A binding site built from loops and short helices poses a mixed chemical problem: exposed backbone needs hydrogen-bond partners, nonpolar side chains need cover, and nearby charges must be accommodated. Here the site belonged to a MutT/nudix-family DNA hydrolase from Pseudonocardiaceae, and the binder was a nanobody, numbered sequentially along its chain. All structures and binding outcomes were computed, not measured.

Target sequence: MDYIDTADAVLFAYDYQRTLRVLTILRRWDPFQGRKALPGGHVDPGEDTRAAAARELAEETSVILPATQLSQVDVYAAPGRDPRGPYRTFAYTALLPTMPRPIAADDAAAAEWTPVPLIRAELHSMAFDHRTIVLDAAATLGLIRAV

Starting nanobody, the first lead: QVQLQESGGGLVQAGGSLRLSCAASGNISGIVAMGWYRQAPGKERELVASIIGRKTTHYADSVKGRFTISRDNAKNTVYLQMNSLKPEDTAVYYCAAIVVTPDFPVVNLDDGFNYWGQGTQVTVSS

Co-folded model of the target and the binder:
């Protein structure tokens, strides 16, 4: 089975009120048009997946950091996770010391820092399996308690 | 290091066109974004246009529809095509790049430009 490889970035930061937030984009196109998603996209031929996550983050949100500051969360390849085909994604995460203002671009209609508690409570629908990825990343970094 | 070399500035009548070029040389593998800033006398420097990664572009509202940024990957060169020029476009235009290293601090687009060209004058006469 040949996968279509993507990479996603799961960036966390605390806001002024010490609420944990994750950087999300609003999808411009189908599938999941208008839903929140993690910044990410296709891994180019020969491109390292961590580098792809950093590049896609910059292209979609204008938030720029070295790929070396990203830590791998996991690889997500569940059948049907992407309605377009056999996609797998390499998820990478970081807790940022500050909350840079994003500027949406490329395939993102908007970019914002979304409160993780609202994602955890399912008050914000996310595209694909991105809710699971966010919660896995936060738990791995010790930012939320396992329930 | 990265060196940035601008060219293509000059004097042009209102309504005319100019094409600015910026060639990047040196240790260019860390370049994540390139762009053009301008500074008119007595004004703050402002971002005019930028290109992030391969194709993602941004423009100041004042130049949308008139200016186009593009990149020639083979030549490591970024262009600014400036059409329908107005006297208000008169400024020194600076090429800039965001170069990322392992210890580069996380920034947004506006804060990350860390390499700069010497600037090229664009003068639009009425």
């Amino acid at each position: 089975m040949d996968y279509i490889d993507t990479a996603d970035a799961v960036l966390f930061a605390y806001d002024y009120q010490r609420t944990l937030r994750v950087l999300t984009i609003l999808r411009r196109w189908d599938p999941f048009q208008g839903r929140k998603a993690l910044p990410g996209g296709h891994v180019d031929p020969g491109e390292d997946t961590r580098a792809a996550a950093a590049r896609e983050l910059a292209e979609e949100t204008s938030v720029i950091l070295p790929a070396t500051q990203l830590s791998q969360v996991d690889v997500y390849a569940a059948p049907g996770r992407d309605p377009r085909g056999p996609y797998r994604t390499f998820a990478y995460t970081a807790l940022l010391p500050t909350m840079p203002r994003p500027i949406a671009a490329d395939d993102a209609a908007a970019a914002e820092w979304t409160p993780v508690p609202l994602i955890r409570a399912e008050l914000h629908s996310m595209a694909f399996d991105h809710r699971t990825i966010v919660l896995d990343a936060a738990a791995t970094l010790g930012l939320i308690r396992a329930v | 290091q990265v060196q940035l070399q601008e060219s293509g500035g000059g004097l042009v009548q209102a309504g005319g066109s100019l094409r600015l070029s910026c060639a990047a040389s040196g240790n260019i593998s860390g370049i994540v974004a390139m762009g053009w800033y301008r500074q008119a006398p007595g004004k703050e420097r402002e971002l005019v246009a930028s290109i992030i990664g391969r194709k993602t572009t941004h423009y100041a509202d004042s130049v949308k529809g008139r200016f186009t940024i593009s990149r020639d990957n083979a030549k490591n060169t970024v262009y600014l095509q400036m059409n329908s020029l107005k006297p208000e476009d008169t400024a020194v235009y600076y090429c800039a790049a965001i170069v990322v290293t392992p210890d580069f601090p996380v920034v947004n687009l506006d804060d990350g430009f860390n390499y700069w060209g010497q600037g090229t004058q664009v003068t639009v006469s009425s």

In the starting model, the binder's CDR2 lay against the target helix bearing A58 and E59, while CDR3 ran along target S62 to Q69.

In round 1, K55R+T56V+H58Y was predicted to hurt binding severely. Among these CDR2 residues, T56 had packed on target E59, while K55 and H58 only grazed the target. Valine removed a hydroxyl beside an acidic residue, a possible cost, but the variant had no reliable pose to inspect.

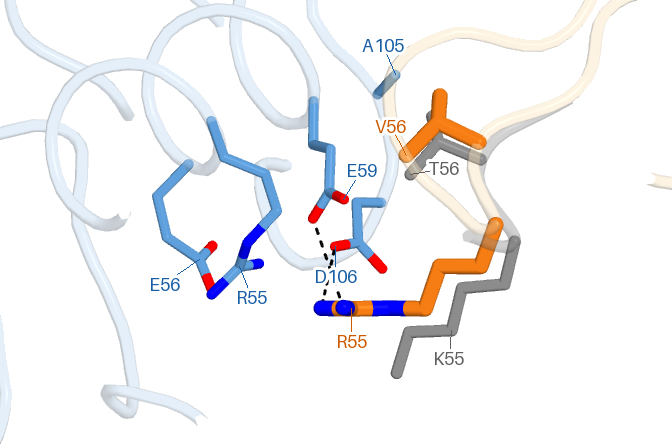
Binder T56V and K55R near target E59 and D106, with old side chains gray, new ones orange and target residues blue. Here and below, any dashes link polar atoms that lie close in one sampled model; only those that persist from model to model count as bonds in the text.

Round 2 tested V32A+K55Q, and predicted affinity fell far below that of the current lead. V32 in CDR1 had brushed target I64, and K55 had brushed target D106. The mutations removed nonpolar bulk and a positive charge, respectively, and the complex could no longer be modelled with confidence.

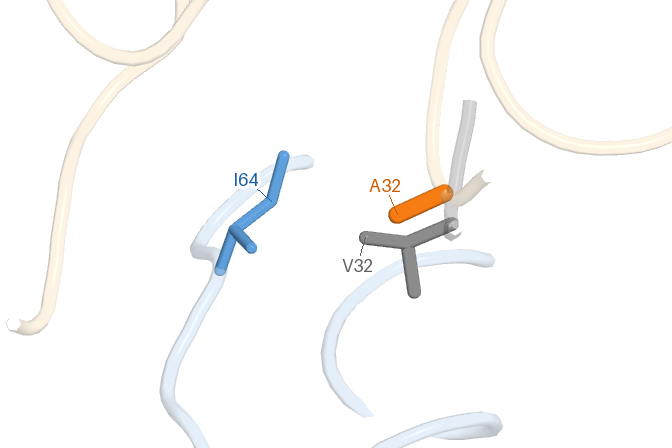
Binder V32A beside target I64.

With G53Q+I98M+V106M in round 3, the binder was expected to bind much less tightly. G53 had sat near target E59, while in CDR3, I98 packed on target I64 and V106 on target L65 and L96. Longer side chains may have crowded these sites, although the pose was too uncertain to tell.

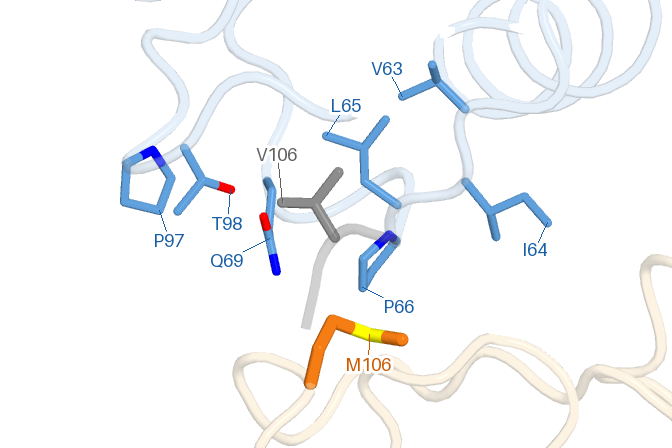
Binder V106M, overlaid on the earlier pose, near target I64, L65 and P66.

Next to the current lead, round 4's I98T+P102R+V106R was predicted to bind far worse. It put a hydroxyl and a charge where I98 and V106 had made hydrophobic contacts, and removed a CDR3 proline near target P66. No dependable pose emerged.

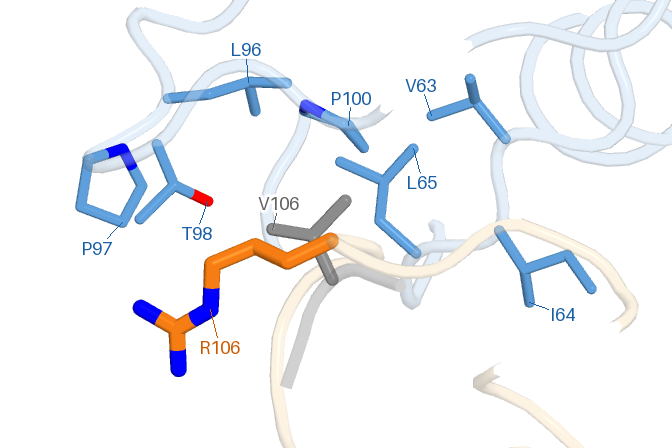
Binder V106R, overlaid on the earlier pose, near target L65 and L96.

With V106A+N108T+L109V in round 5, the model had the binder far outbinding the current lead, which it replaced. A106 still packed on target L96, though no longer on L65. Where N108 had made only glancing contacts, T108 hydrogen-bonded to the target R101 backbone and packed on target I103. V109 kept the backbone bond to target S62 and added packing there, and binder P102 gained a backbone bond involving target Q69. Compact side chains may have let CDR3 settle closer, but their contributions were not separable.

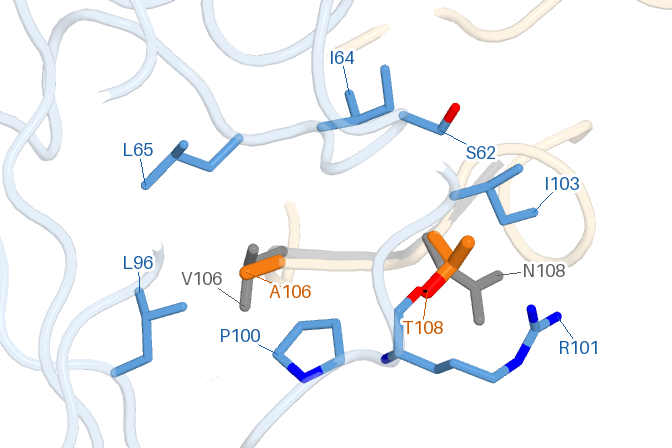
Binder V106A and N108T near target L96, R101 and I103.

In round 6, G53S+T56S+V107Y sharply weakened predicted binding. V107 had paired its backbone with that of target I64, and an aromatic ring might have disturbed that pairing. The two serines also altered CDR2 beside target E59, and no trustworthy pose distinguished these explanations.

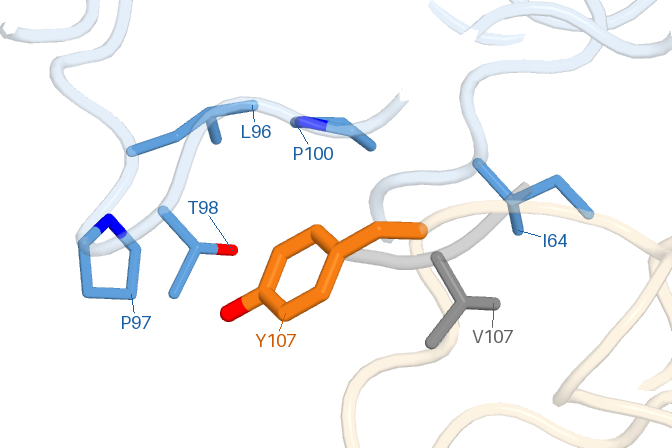
Binder V107Y near target I64 and P100.

Round 7 evaluated R54K+F104I+V107I, which greatly hurt computed binding. K54 preserved CDR2's salt bridge to target D44, and I107 kept its backbone bond while adding packing on target I64. In CDR3, I104 still touched target P66 but lost phenylalanine's contact with target I64. These modest changes did not explain so large a drop.

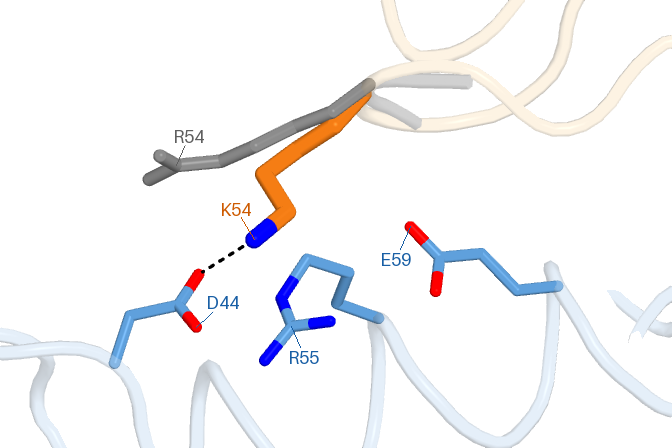
Binder R54K among target D44, R55 and E59.

For V32I+R54W+D110S in round 8, predicted affinity was far lower. Tryptophan and serine could not reproduce the salt bridges from R54 to target D44 and from D110 to target R101, and isoleucine added bulk against target I64. The resulting pose was unreliable.

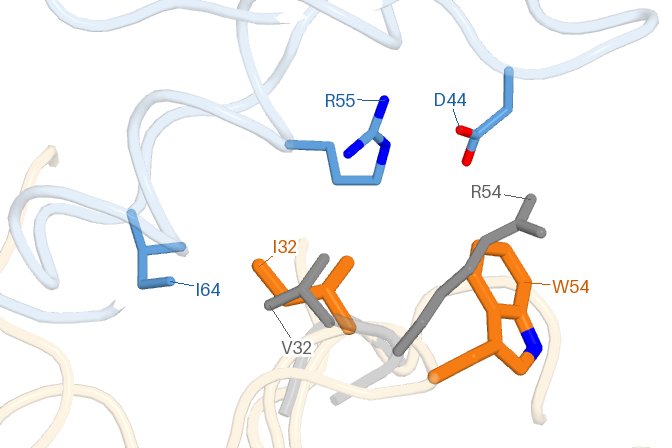
Binder R54W and V32I near target D44, R55 and I64.

With V32L+R54K in round 9, the binder was expected to bind much less tightly. L32 reached target P66 as well as I64, but binder I98 lost its packing on target I64, and K54 made no stable contact. Because lysine had kept the salt bridge in round 7, its loss here may have reflected a wider rearrangement.

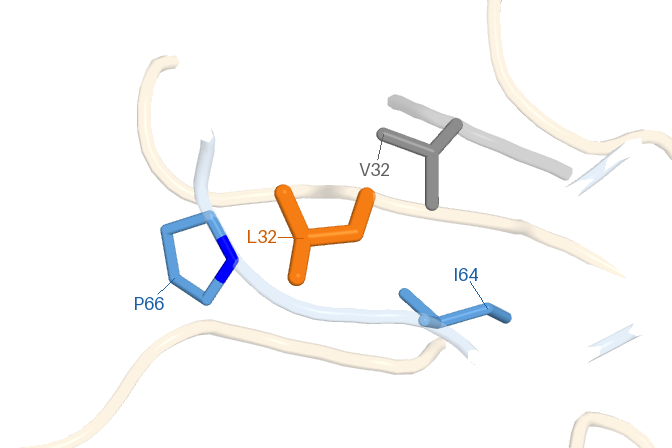
Binder V32L beside target I64 and P66.

Next to the current lead, round 10's D103V+F104Y+V107R was modelled as binding far worse, with no credible pose. D103 had only skimmed target Q69. The other mutations brought a hydroxyl and a charge toward the nonpolar surface around target I64 and P66, where shedding water could have been costly.

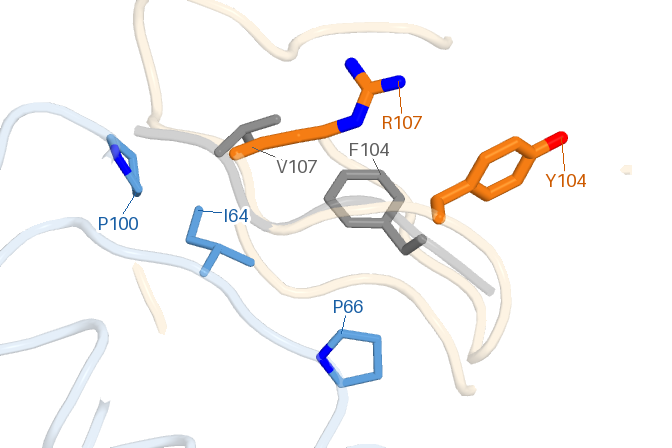
Binder V107R and F104Y near target I64, P66 and P100.

With I98V+D110Y in round 11, the binder was predicted to outbind the current lead and took its place. V98 largely withdrew from target I64, which binder V109 now packed against. Y110 traded the salt bridge to target R101 for packing on target I103, and binder T56 gained contact with target D106. That salt bridge was apparently dispensable.

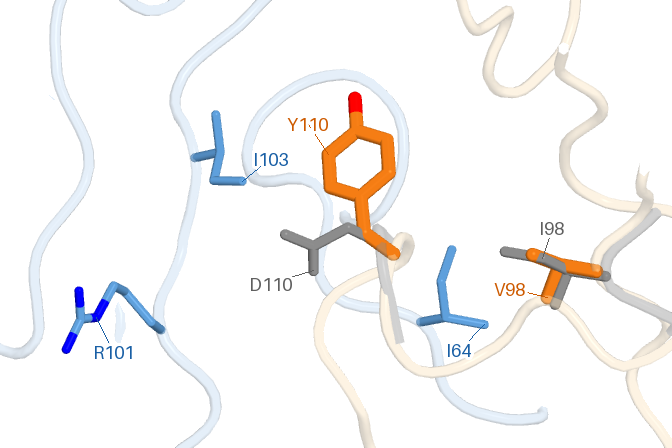
Binder D110Y and I98V near target I64, R101 and I103.

In round 12, F104P+V107F drastically weakened predicted binding and left the pose unresolved. Proline removed the ring that had covered target I64 and P66, and constrained a backbone that had bonded to target Q69. Phenylalanine added bulk at the backbone pairing with target I64.

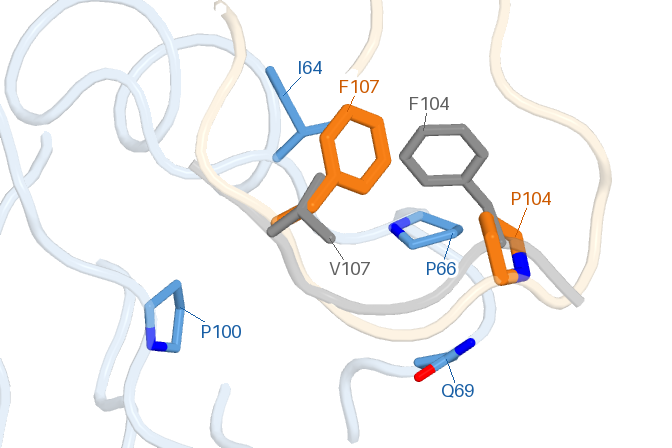
Binder V107F and F104P near target I64, P66 and Q69.

Round 13 evaluated I28T+H58R, which neither helped nor hurt predicted binding appreciably, so the lead was retained. Position 28 in CDR1 stayed clear of the target, and R58 merely brushed target I103. A new salt bridge between binder R54 and target E47 brought no evident net benefit.

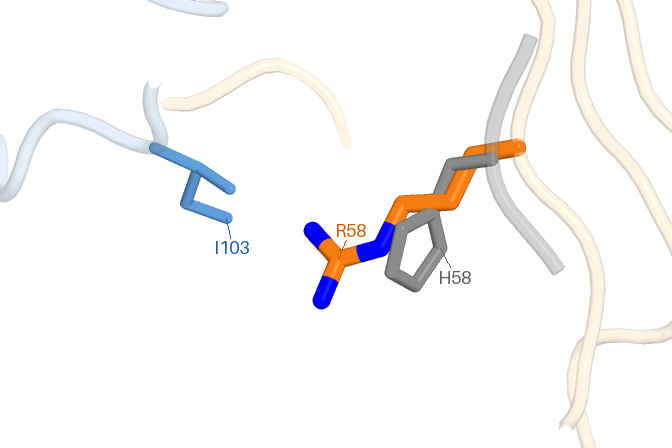
Binder H58R beside target I103.

For I52W+G53R+T108S in round 14, computed affinity was far lower and the pose uncertain. I52 had fitted against target A58, E59 and S62, so two large residues there may have crowded CDR2. Serine also lacked the methyl group of T108, which had packed on target I103.

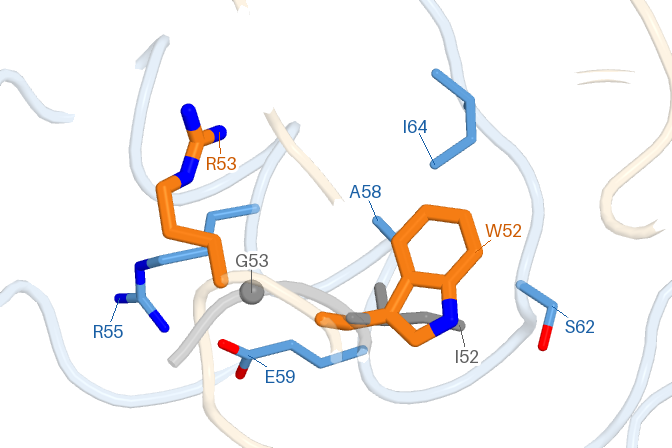
Binder I52W and G53R, overlaid on the earlier pose, near target A58, E59 and S62.

With V100L+T101L in round 15, the binder was expected to bind less tightly. In CDR3, L100 packed on target P66 as valine had, and L101, like threonine, only grazed it. The extra bulk bought no new contact, but the cause of the decline was unclear.

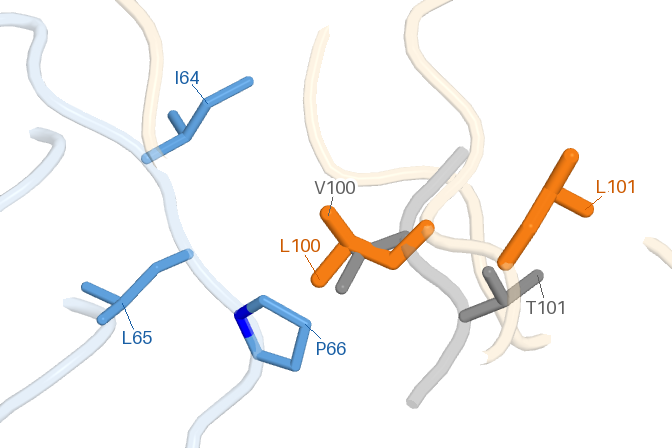
Binder V100L and T101L near target P66.

Next to the current lead, round 16's F104I+V107P was predicted to bind far worse, without a convincing pose. Isoleucine again removed the ring from target I64 and P66. Proline has no amide hydrogen and restricts the backbone, so it may have disrupted the pairing of position 107 with target I64.

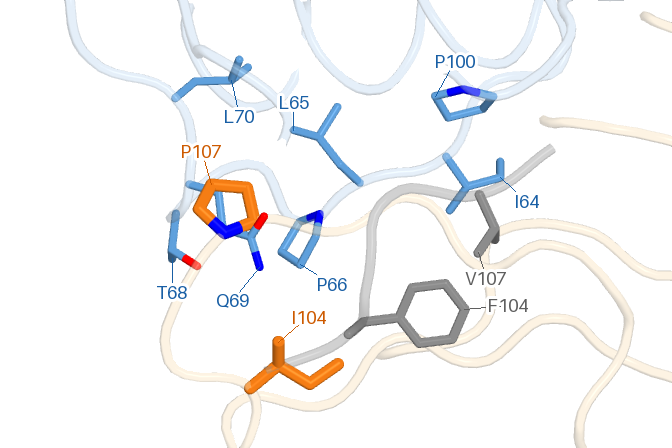
Binder V107P and F104I, overlaid on the earlier pose, near target I64, P66 and Q69.

With I28T+A106P+Y110D in round 17, the binder outbound the current lead in the model and succeeded it. P106 packed on both target L65 and L96, whereas alanine had reached only L96. The restored D110 only skimmed target I103 and did not regain its salt bridge, T56 lost contact with target D106, and T28 remained outside the interface. Proline's packing and rigidity offered the likeliest explanation, though it was not tested alone.

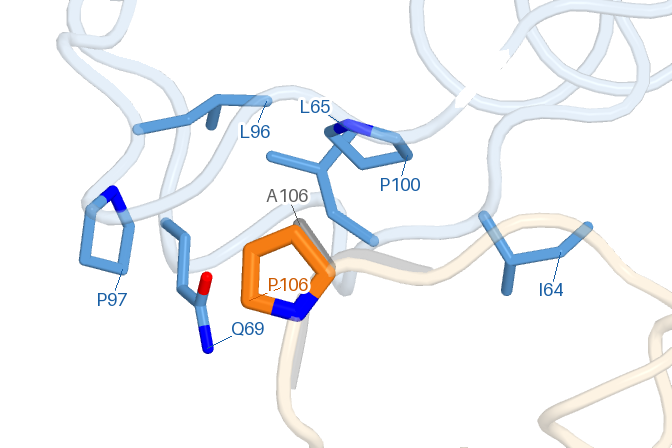
Binder A106P near target L65 and L96.

In round 18, V100M+V107I+T108S greatly weakened predicted binding. M100 extended to target L65, and I107 added packing on target I64, which binder V32 no longer packed against. S108 kept the hydrogen bond to the target R101 backbone but lost contact with target I103. The added packing apparently did not compensate.

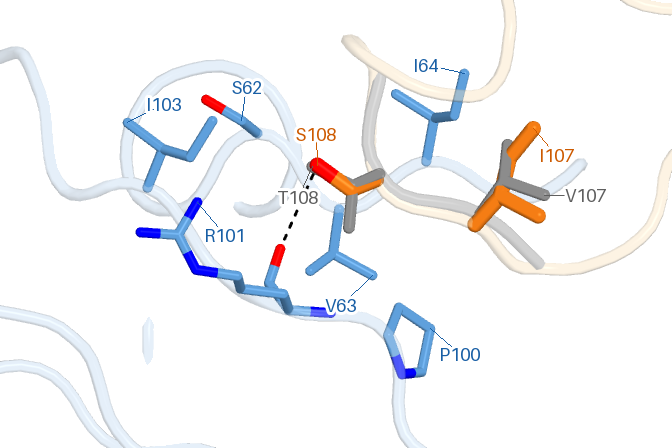
Binder T108S and V107I near target I64, R101 and I103.

The best design was therefore the lead from round 17, carrying I28T+I98V+V106P+N108T+L109V relative to the start. It had a confidently modelled interface and far better predicted binding than the starting nanobody.

Final sequence: QVQLQESGGGLVQAGGSLRLSCAASGNTSGIVAMGWYRQAPGKERELVASIIGRKTTHYADSVKGRFTISRDNAKNTVYLQMNSLKPEDTAVYYCAAVVVTPDFPPVTVDDGFNYWGQGTQVTVSS

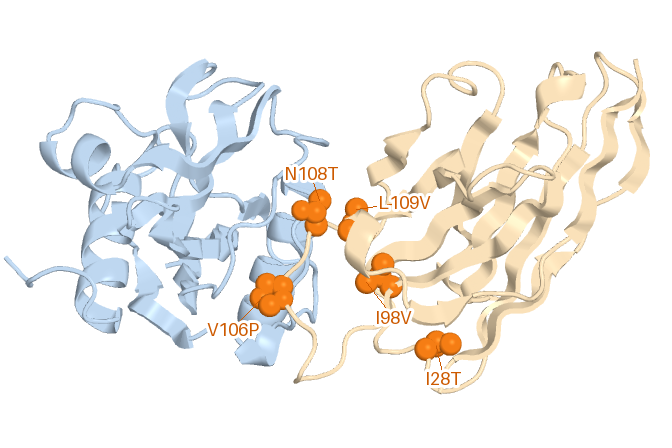
The final complex, with the target pale blue, the binder pale orange and side chains that differ from the start as orange spheres.

For this target, the predictions favored a close-fitting CDR3, with binder V107 and V109 hydrogen-bonding to the backbone of target I64 and S62. They favored a compact nonpolar residue at binder 106, such as proline against target L65 and L96, and threonine at 108 to engage both the target R101 backbone and I103. Binder V32, V100 and F104 covered target I64 and P66. In CDR2, I52 and T56 packed on the helix region around target A58 to S62, while R54 supplied a positive charge for target D44. Binder 110 did not need a salt bridge.

The predictions disfavored long side chains at binder 106, added bulk at 52, 53 or 100, serine at 108, and every replacement tried for V32, R54, F104 or V107. Since mutations always came in groups, these preferences remain inferences, but together they suggest that snug fit and intact backbone pairing matter more here than larger side chains.